User: The target is a cobalamin-dependent protein from a Chloroflexota bacterium, possibly one domain of it; such proteins use vitamin B12 as a cofactor. The binder is a 76-residue minibinder.
Target sequence: MSELIASMTNLEENEVLTIVRQRVELGDDPMSLLEECRAGMAVVGDLFQKREYFLGELMMCGEIFKQAMAIIEPRLTGKARTTTIGRMVLGTVKGDIHNIGKDFVAGLLRIHGFEVFDLGTDVEPELFAEKAAETGAPIVGMSGLITPSFEWMKETVKAIERRNLRDRVRVIIGGGITIKQVQDYVGADAFTRDAAEGVEICKRFLEEVKR
Starting binder sequence: SALDEMIEELLENGIIDEDTYEELTSASNSEKVDIFADLLKEYAEELEEGPDPYVEFAFDMLAIAYMEALFDLANQ

A model of the two together, with the target as the first chain:
Amino acid sequence: MSELIASMTNLEENEVLTIVRQRVELGDDPMSLLEECRAGMAVVGDLFQKREYFLGELMMCGEIFKQAMAIIEPRLTGKARTTTIGRMVLGTVKGDIHNIGKDFVAGLLRIHGFEVFDLGTDVEPELFAEKAAETGAPIVGMSGLITPSFEWMKETVKAIERRNLRDRVRVIIGGGITIKQVQDYVGADAFTRDAAEGVEICKRFLEEVKR
Amino acid sequence: SALDEMIEELLENGIIDEDTYEELTSASNSEKVDIFADLLKEYAEELEEGPDPYVEFAFDMLAIAYMEALFDLANQ
């Protein structure tokens, strides 16, 4: 973790601004500085989700971010398009209409740089596989909070296999009752009950599929 | 955009009303940051009156929206 990302995460305003000014003076790439500041704010979002940070910390981070951007922005040559770090398909499986936790996870993934194709709730197995094929997304995430959802998660993995995508797609499952045995039964690559952990697993999957 | 999708979700989940939605969709990125900051303060005050899972969910979604608005402001 870079010194700048760590200082942003720890809300050390003077340290952040000192690092940014020094690196600008040394001729460092302003896009790299921008991406490090964004990464620091994303970690603050994780700490906020975990209730380690609260409203005051979030607002302080926002102010630090604006001040750092004021130093960096004059050095940017034209506006570079924001690129995503990766794509994923996300939905709540067939027979399940719970969307609250899924919507938050989708937002947190987007903050971390994911392009999220959210299919909503009560999603047919084939629709997950179809969207993964259509978008080239290397990750499929499934949410479910009730025991019947596990059967539909398994059917969704089968749908991915039938499209010959299983080798190129990582599958993560989530929901309040998921455990390792459910992961094994469904044939998923990971499970989680924590949104920030889910984001880190998805980042790890992106590195694995690039190999 | 990710922020546009978030604003749609805020409306769909009843976190913002149609008047706030229209205000946000016509706002500059700087104005969006301020609107979300104000909404966050309102929800934080409501949480001081006692825990409520729906209010906590709304608060978390607004925090995401606030951060996304800051990212958009930095990219303009």
């Amino acid at each position: 973790m870079s010194e700048l990302i760590a200082s942003m995460t720890n809300l050390e305003e003077n340290e952040v601004l000192t690092i940014v000014r020094q690196r600008v003076e040394l001729g460092d790439d302003p896009m790299s500085l921008l991406e490090e500041c964004r990464a620091g704010m994303a970690v603050v979002g994780d700490l906020f989700q975990k209730r380690e940070y609260f409203l005051g910390e979030l607002m302080m981070c926002g102010e630090i971010f604006k001040q750092a951007m004021a130093i960096i922005e004059p050095r940017l040559t034209g506006k570079a398009r924001t690129t995503t770090i990766g794509r994923m398909v996300l939905g709540t499986v067939k027979g399940d209409i719970h969307n609250i936790g899924k919507d938050f996870v989708a937002g947190l993934l987007r903050i971390h740089g994911f392009e999220v194709f959210d299919l909503g709730t009560d999603v047919e197995p084939e629709l997950f596989a179809e969207k993964a094929a259509e978008t080239g997304a290397p990750i499929v995430g499934m949410s479910g909070l009730i025991t019947p959802s596990f059967e539909w998660m398994k059917e969704t993995v089968k749908a991915i296999e039938r499209r010959n995508l299983r080798d190129r797609v990582r599958v993560i499952i989530g929901g309040g009752i998921t455990i390792k045995q459910v992961q094994d039964y469904v044939g998923a690559d990971a499970f989680t009950r924590d949104a920030a952990e889910g984001v880190e697993i998805c980042k790890r999957f992106l590195e694995e599929v690039k190999r | 955009s990710a922020l546009d999708e978030m604003i749609e979700e805020l409306l769909e989940n009843g976190i913002i009303d149609e008047d706030t939605y229209e205000e946000l969709t016509s706002a500059s990125n700087s104005e969006k940051v301020d609107i979300f900051a104000d909404l966050l303060k309102e929800y934080a005050e409501e949480l001081e009156e006692g825990p409520d899972p729906y209010v906590e969910f709304a608060f978390d979604m607004l925090a995401i929206a606030y951060m996304e608005a800051l990212f958009d402001l930095a990219n303009q």
What does the site look like, and how does the starting binder sit on it?

Reply: The site is mostly helical. Its middle is greasy, with the target's Met41, Phe48, Leu55, Leu58, Met59, Phe65, Phe104 and Ile111, while charged residues such as Arg38, Arg51, Asp103 and Arg110 lie among and around them. The binder's helix 4 covers most of this surface, helix 1 reaches Arg110 and Asp103, and helix 3 adds Ala37 and Leu40 against Met59. Both the structures and the rankings here are computed predictions; nothing has been measured. The starting binder serves as the first parent sequence.

User: Trial 1 pairs p.Ala74Glu with p.Gln76Met, at the end of helix 4 and in the tail after it. What happens?

Reply: The double mutant underperforms the parent sequence in silico, so the parent stays. Ala74 rests on the target's Phe65 and Met69. Glu74 keeps Met69, adds Leu34 and Ala80, and forms a salt bridge with Arg38, but loses Phe65. Gln76 only grazes Glu73, and Met76 finds no lasting partner. Elsewhere, the binder's Leu40 loses Leu55. The new salt bridge evidently does not make up the difference, and the contacts do not say which mutation is responsible.

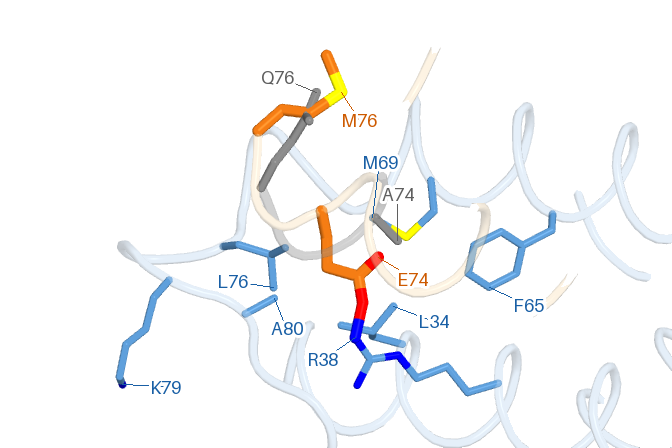
Close-up of p.Ala74Glu and p.Gln76Met, with target residues including Leu34, Arg38, Phe65, Met69 and Ala80; the old side chain is gray, the new one orange and the target blue. The close-ups each come from a single predicted structure, whose polar contacts are dashed; the text goes by what most predictions agree on, which may be fewer bonds.

User: Trial 2 is a single mutation in the middle of helix 4, p.Met67Ile. Does the branched side chain suit the spot?

Reply: It outperforms the parent sequence in silico and becomes the new parent. Met67 touches the target's Met41, Gly45, Leu58 and Ile111; Ile67 keeps all of these except Gly45. The side chain stays greasy among greasy neighbours, which fits the site, but the contact list alone does not explain the gain.

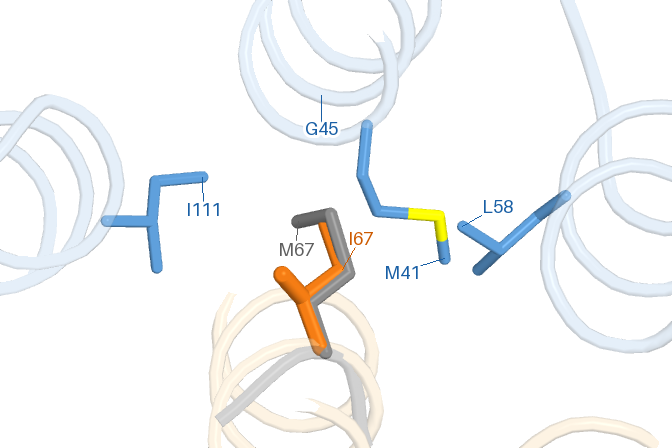
Close-up of p.Met67Ile with target residues Met41, Gly45, Leu58 and Ile111.

User: Trial 3 changes two neighbours on helix 4, p.Tyr66Val and p.Ile67Tyr. How does that pair do?

Reply: It underperforms by a wide margin in silico, and the parent sequence is kept. In the parent, Tyr66 lies on the target's Leu58, Met59 and Gly62, while Ile67 sits against Met41, Leu58 and Ile111. The variant has no reliably predicted placement, so its new contacts cannot be read. One likely reason is size: position 66 loses bulk while position 67 gains it. The pair does not show which change matters more.

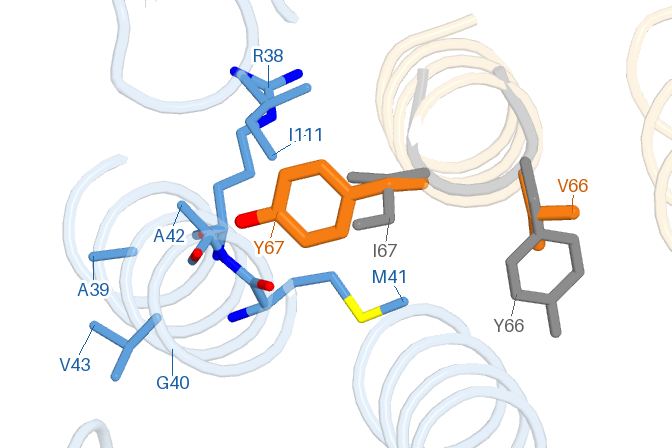
Close-up of p.Ile67Tyr and p.Tyr66Val, laid onto the earlier design's pose, with target residues including Arg38, Met41 and Ile111.

User: Trial 4 combines p.Asn13Gln on helix 1 with p.Leu40His on helix 3. What is the result?

Reply: In silico, this pair falls far short of the parent sequence, which remains in place. Asn13 hydrogen-bonds to the target's Asp103, and Leu40 packs against Leu55. With the mutations, the model cannot place the binder with confidence. Histidine is more polar than leucine and probably suits a greasy neighbour less well, but Gln13 could also contribute.

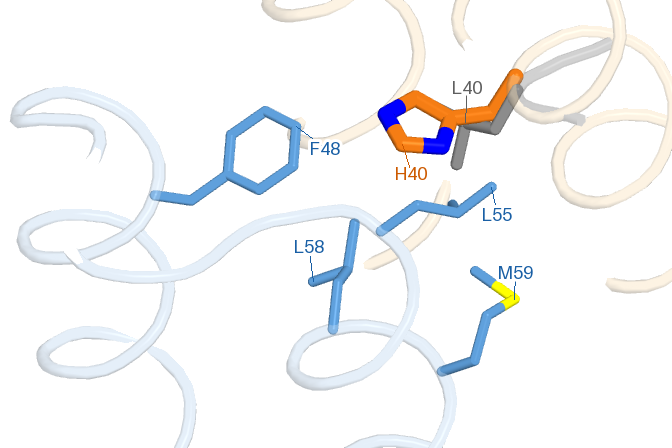
Close-up of p.Leu40His, laid onto the earlier design's pose, with target residues Phe48, Leu55, Leu58 and Met59.

User: Trial 5 puts two positive charges on helix 4, p.Met61Arg and p.Leu70Lys. Does the target accept them?

Reply: No, the double mutant underperforms heavily in silico and is dropped. Met61 contacts the target's Asp103 and Phe104; Leu70 contacts Met41, Phe65 and the greasy part of Lys66. No dependable pose is predicted for the variant. A charge at 70 probably sits poorly beside Met41 and Phe65, though the share due to Arg61 is unknown.

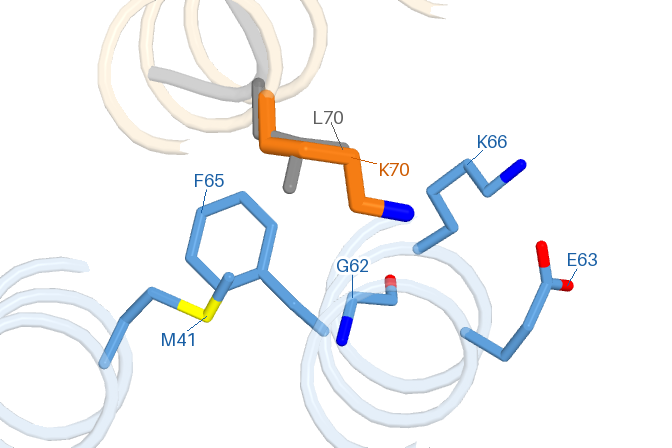
Close-up of p.Leu70Lys, laid onto the earlier design's pose, with target residues Met41, Gly62, Glu63, Phe65 and Lys66.

User: Trial 6 is p.Phe71Val alone, near the end of helix 4. Can a smaller greasy residue stand in?

Reply: It cannot, by this prediction: the mutant underperforms the parent sequence by a large margin in silico. Phe71 spans the target's Arg38, Met41, Phe65 and Ile111, whereas Val71 holds only Arg38. Leu70 picks up Gly62, but Asn13 loses its hydrogen bond to Asp103 and Met61 loses Phe104. Valine is probably too small to cover what the phenylalanine ring covers. As a single mutation, this ties the loss to position 71.

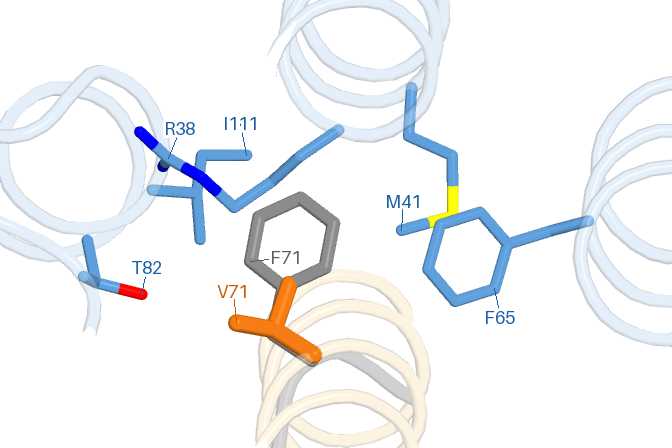
Close-up of p.Phe71Val with target residues Arg38, Met41, Phe65, Thr82 and Ile111.

User: Trial 7 introduces two lysines on helix 4, p.Ile67Lys and p.Leu73Lys. How do they fare?

Reply: They leave the design far behind the parent sequence in silico, so neither is kept. Ile67 sits against the target's Met41, Leu58 and Ile111, while Leu73 only brushes Lys66. No trustworthy pose comes back. A charge at 67, among three greasy residues, is a plausible cause, but Lys73 is not tested separately.

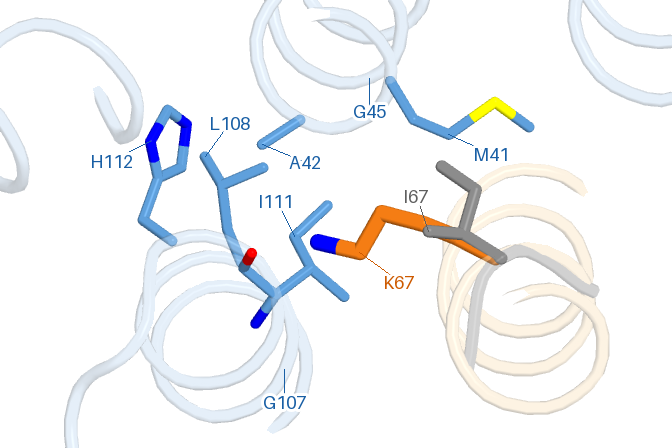
Close-up of p.Ile67Lys, laid onto the earlier design's pose, with target residues including Met41, Gly45, Leu108 and Ile111.

User: Trial 8 joins p.Met61His and p.Ala74Lys, both on helix 4. What does the prediction say?

Reply: The pair underperforms strongly in silico, and the parent sequence carries on. Met61 touches the target's Asp103 and Phe104; Ala74 touches Phe65 and Met69. The mutant's placement is too uncertain to read. Lysine's charge may be unwelcome beside Phe65 and Met69, but His61 could equally be at fault.

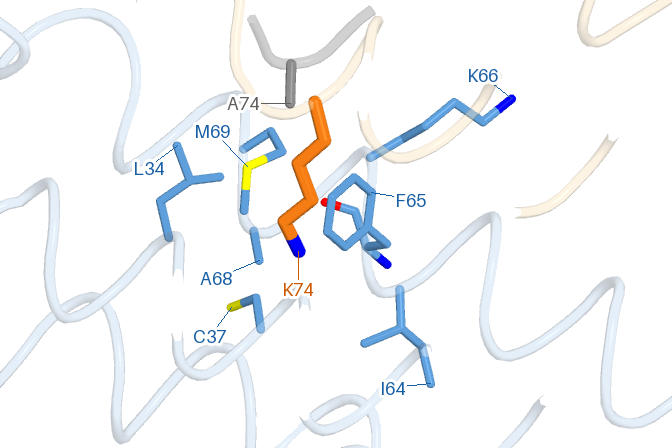
Close-up of p.Ala74Lys, laid onto the earlier design's pose, with target residues including Leu34, Phe65, Lys66 and Met69.

User: Trial 9 alters two aromatics on helix 4, p.Phe57Trp and p.Tyr66Thr. Is the surface tolerant of that?

Reply: Not in silico, where the double mutant trails the parent sequence badly. Phe57 rests on the target's Ile100, and Tyr66 covers Leu58, Met59 and Gly62. Again the model settles on no firm pose. Threonine is much smaller than tyrosine and lacks its ring, so lost cover at 66 is a reasonable suspicion, with Trp57 an unresolved second factor.

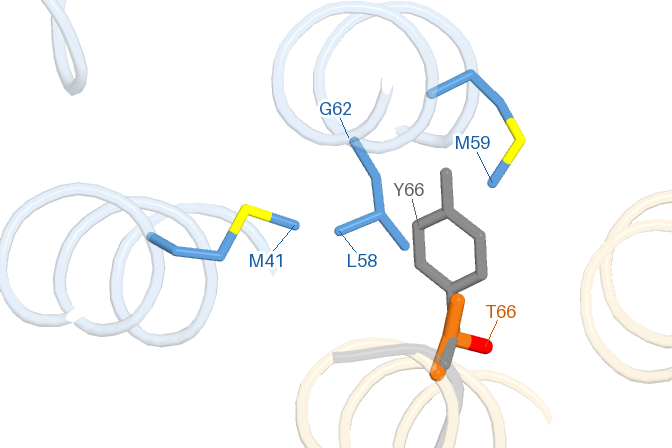
Close-up of p.Tyr66Thr, laid onto the earlier design's pose, with target residues Met41, Leu58, Met59 and Gly62.

User: Trial 10 brings p.Glu68Gln and p.Ala74Pro, the latter close to the binder's C-terminal end. Does helix 4 put up with a proline there?

Reply: It appears to: the pair outperforms the parent sequence in silico and becomes the new parent. Glu68 packs on the target's Ile111, while Gln68 makes only light contact with Ile111 and Arg110. Pro74 trades Phe65 and Met69 for Leu34 and Ala80. Met6 now reaches Gly107 and Arg110, and the backbone of Phe71 hydrogen-bonds to Arg38, while Asn75 gives up its own bond to Arg38. Removing a negative charge and adding a rigid residue may each help, but the trial cannot separate them.

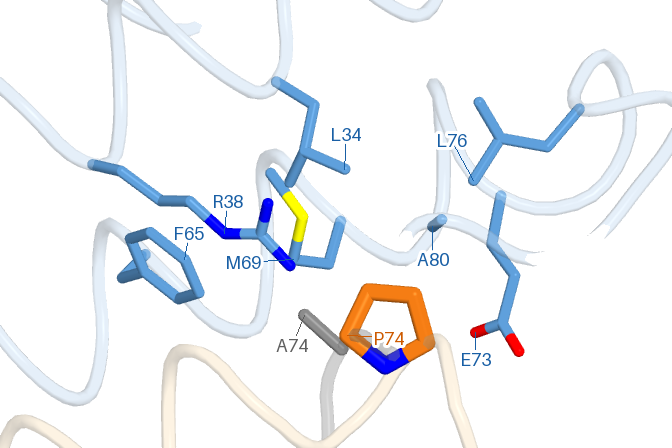
Close-up of p.Ala74Pro with target residues including Leu34, Arg38, Phe65, Met69 and Ala80.

User: Trial 11 makes two conservative swaps, p.Glu9Asp on helix 1 and p.Ile64Leu on helix 4. Do such small changes register?

Reply: Yes, the double mutant outperforms the parent sequence in silico and replaces it. Yet the listed contacts are unchanged. Asp9 keeps the salt bridge with the target's Arg110 and remains near the like-charged Asp103 and Asp118; Leu64 still packs on Phe104, Gly107, Leu108 and Ile111. The contacts therefore do not explain the gain or assign it to either mutation.

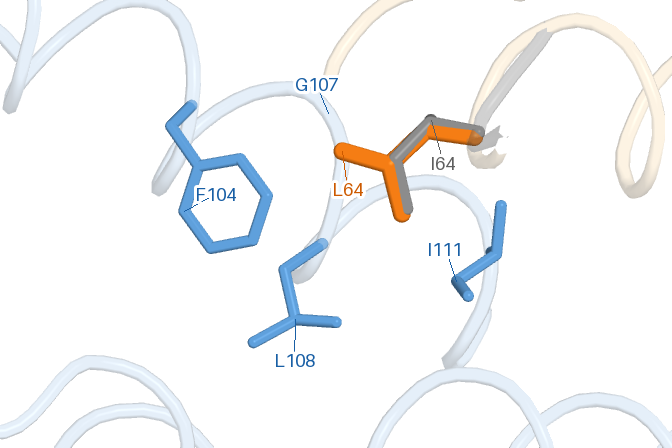
Close-up of p.Ile64Leu with target residues Phe104, Gly107, Leu108 and Ile111.

User: Trial 12 tries p.Glu5Asp alone, on helix 1. Does the shorter acid matter?

Reply: Hardly: it performs on a par with the parent sequence in silico, and the parent is retained. Glu5 and Asp5 both pack on the target's Arg110 and form a salt bridge with it. Keeping the negative charge is probably what counts.

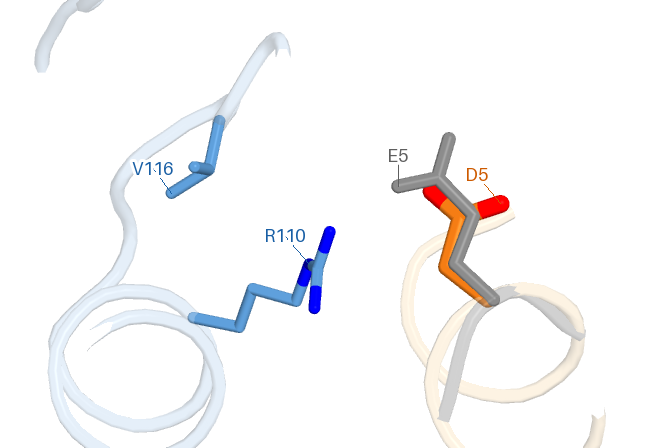
Close-up of p.Glu5Asp with target residues Arg110 and Val116.

User: Trial 13 places an aromatic near the C-terminus with p.Asn75Tyr. Does the larger side chain pay off?

Reply: It underperforms the parent sequence in silico, despite a longer contact list. Asn75 hydrogen-bonds to the target's Thr82. Tyr75 gives that up, hydrogen-bonds instead to Arg38 and to the backbone of Arg81, and packs on Ala80 and Arg81. These contacts do not explain the drop.

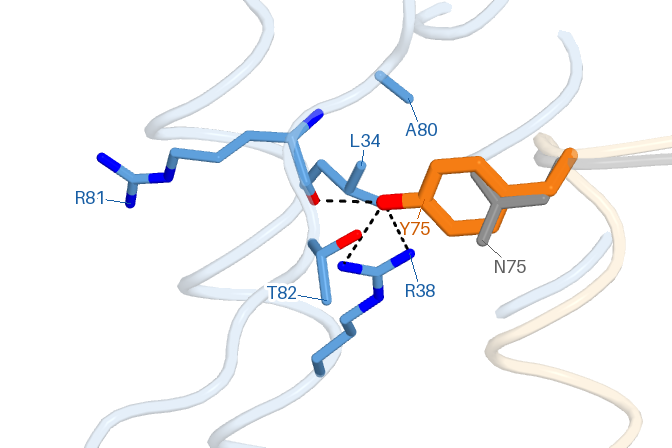
Close-up of p.Asn75Tyr with target residues Leu34, Arg38, Ala80, Arg81 and Thr82.

User: Trial 14 repeats p.Glu5Asp and adds p.Asp52Ser in a loop. Does the addition change anything?

Reply: No clear difference appears in silico, and the parent sequence stays. Asp5 again keeps its packing and salt bridge with the target's Arg110. Neither Asp52 nor Ser52 has a steady partner on the target, which is consistent with the flat result.

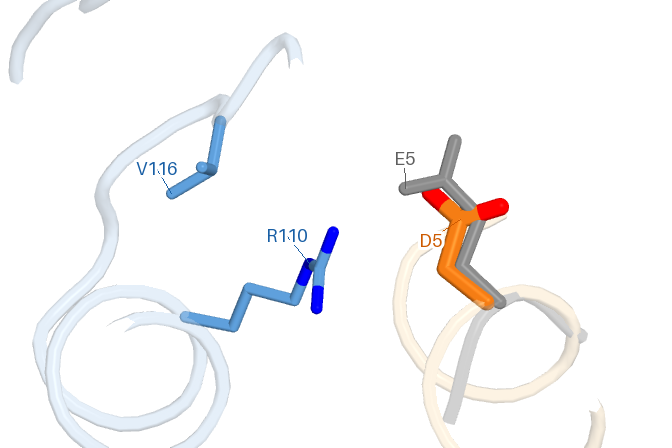
Close-up of p.Glu5Asp with target residues Arg110 and Val116.

User: Trial 15 returns to two helix 4 positions with p.Met61Leu and p.Leu70Glu. Is a negative charge at 70 any different from a positive one?

Reply: Not by this test: the pair underperforms by a large margin in silico. Leu70 lies on the target's Met41, Gly62, Phe65 and Lys66, and Met61 on Asp103 and Phe104. The mutant has no pose worth interpreting. Even with Lys66 nearby, Glu70 probably suffers, like Lys70, from placing a charge against greasy residues. Leu61 is a mild change, but its effect is not isolated.

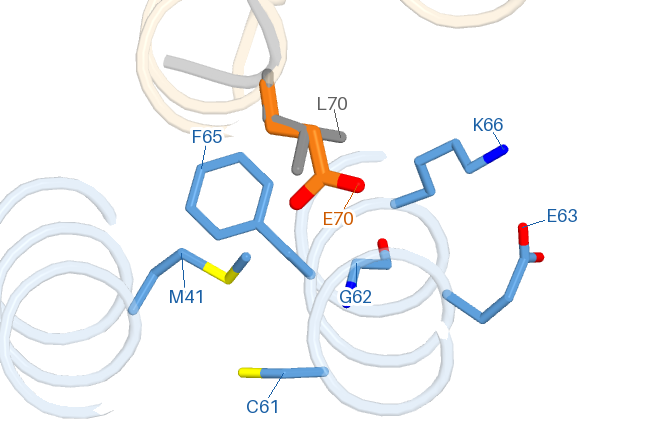
Close-up of p.Leu70Glu, laid onto the earlier design's pose, with target residues including Met41, Gly62, Phe65 and Lys66.

User: Trial 16 combines p.Glu56Asn and p.Phe71Asn, both on helix 4. What do two asparagines do?

Reply: They underperform the parent sequence in silico, so it is kept. Asn56 gains a hydrogen bond to the target's Arg51, which Glu56 merely grazes. Asn71 keeps the backbone hydrogen bond and packing at Arg38 but loses Met41, Phe65 and Ile111, while Pro74 gains Met69. The smaller, polar side chain at 71 probably costs greasy cover, although Asn56 changes at the same time.

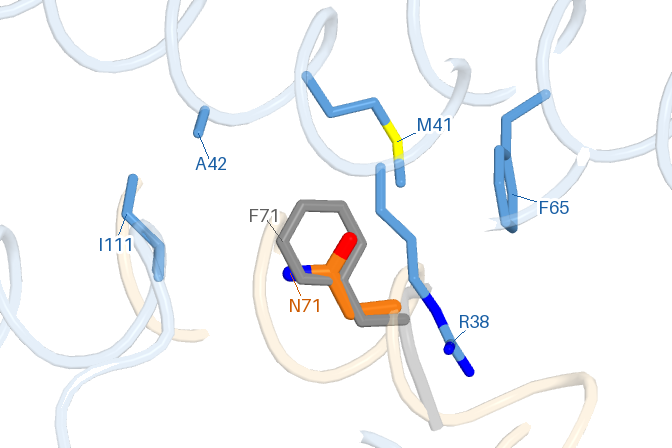
Close-up of p.Phe71Asn with target residues Arg38, Met41, Ala42, Phe65 and Ile111.

User: Which sequence is the overall best, and what does this target want from a binder?

Reply: The best is the parent sequence set in trial 11, which carries p.Glu9Asp, p.Ile64Leu, p.Met67Ile, p.Glu68Gln and p.Ala74Pro. It far outperforms the starting binder in silico, with a confidently predicted interface.
Final binder sequence: SALDEMIEDLLENGIIDEDTYEELTSASNSEKVDIFADLLKEYAEELEEGPDPYVEFAFDMLALAYIQALFDLPNQ

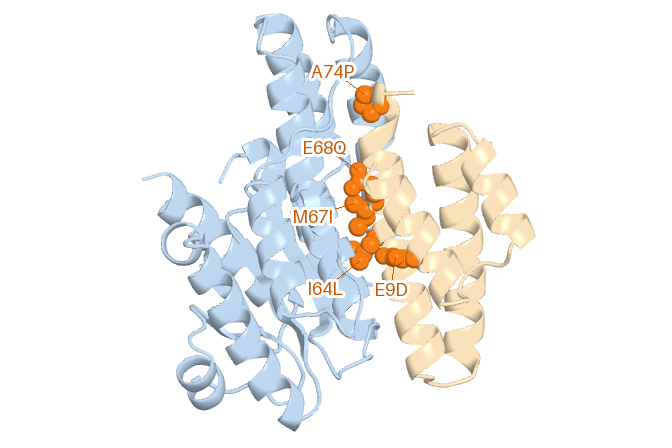
The whole final complex, with the target pale blue, the binder pale orange and the side chains that differ from the start shown as orange spheres.

The predictions favor a greasy helix 4 laid over the target's greasy centre. Position 71 wants phenylalanine: valine alone fails badly, and asparagine also loses ground, though in a pair. Position 67 favors isoleucine over methionine, while tyrosine and lysine appear only in failing pairs. Leucine at 70 and tyrosine at 66 look worth keeping, with the same caution about paired mutations. Position 64 accepts leucine, and 74 accepts proline, each within a successful pair.

On helix 1, an acid at 5 and at 9 suits the target's Arg110; at 5, glutamate and aspartate rank alike. Asn13, which bonds to Asp103, and Leu40 are best left alone until tested separately, as is Met61, whose replacements all come with a second mutation.

What to avoid is charge against the greasy centre, loss of bulk at 71, and tyrosine at 75. Nor should contacts simply be counted: Tyr75 gains several and still ranks lower, while Ile67 loses one and ranks higher.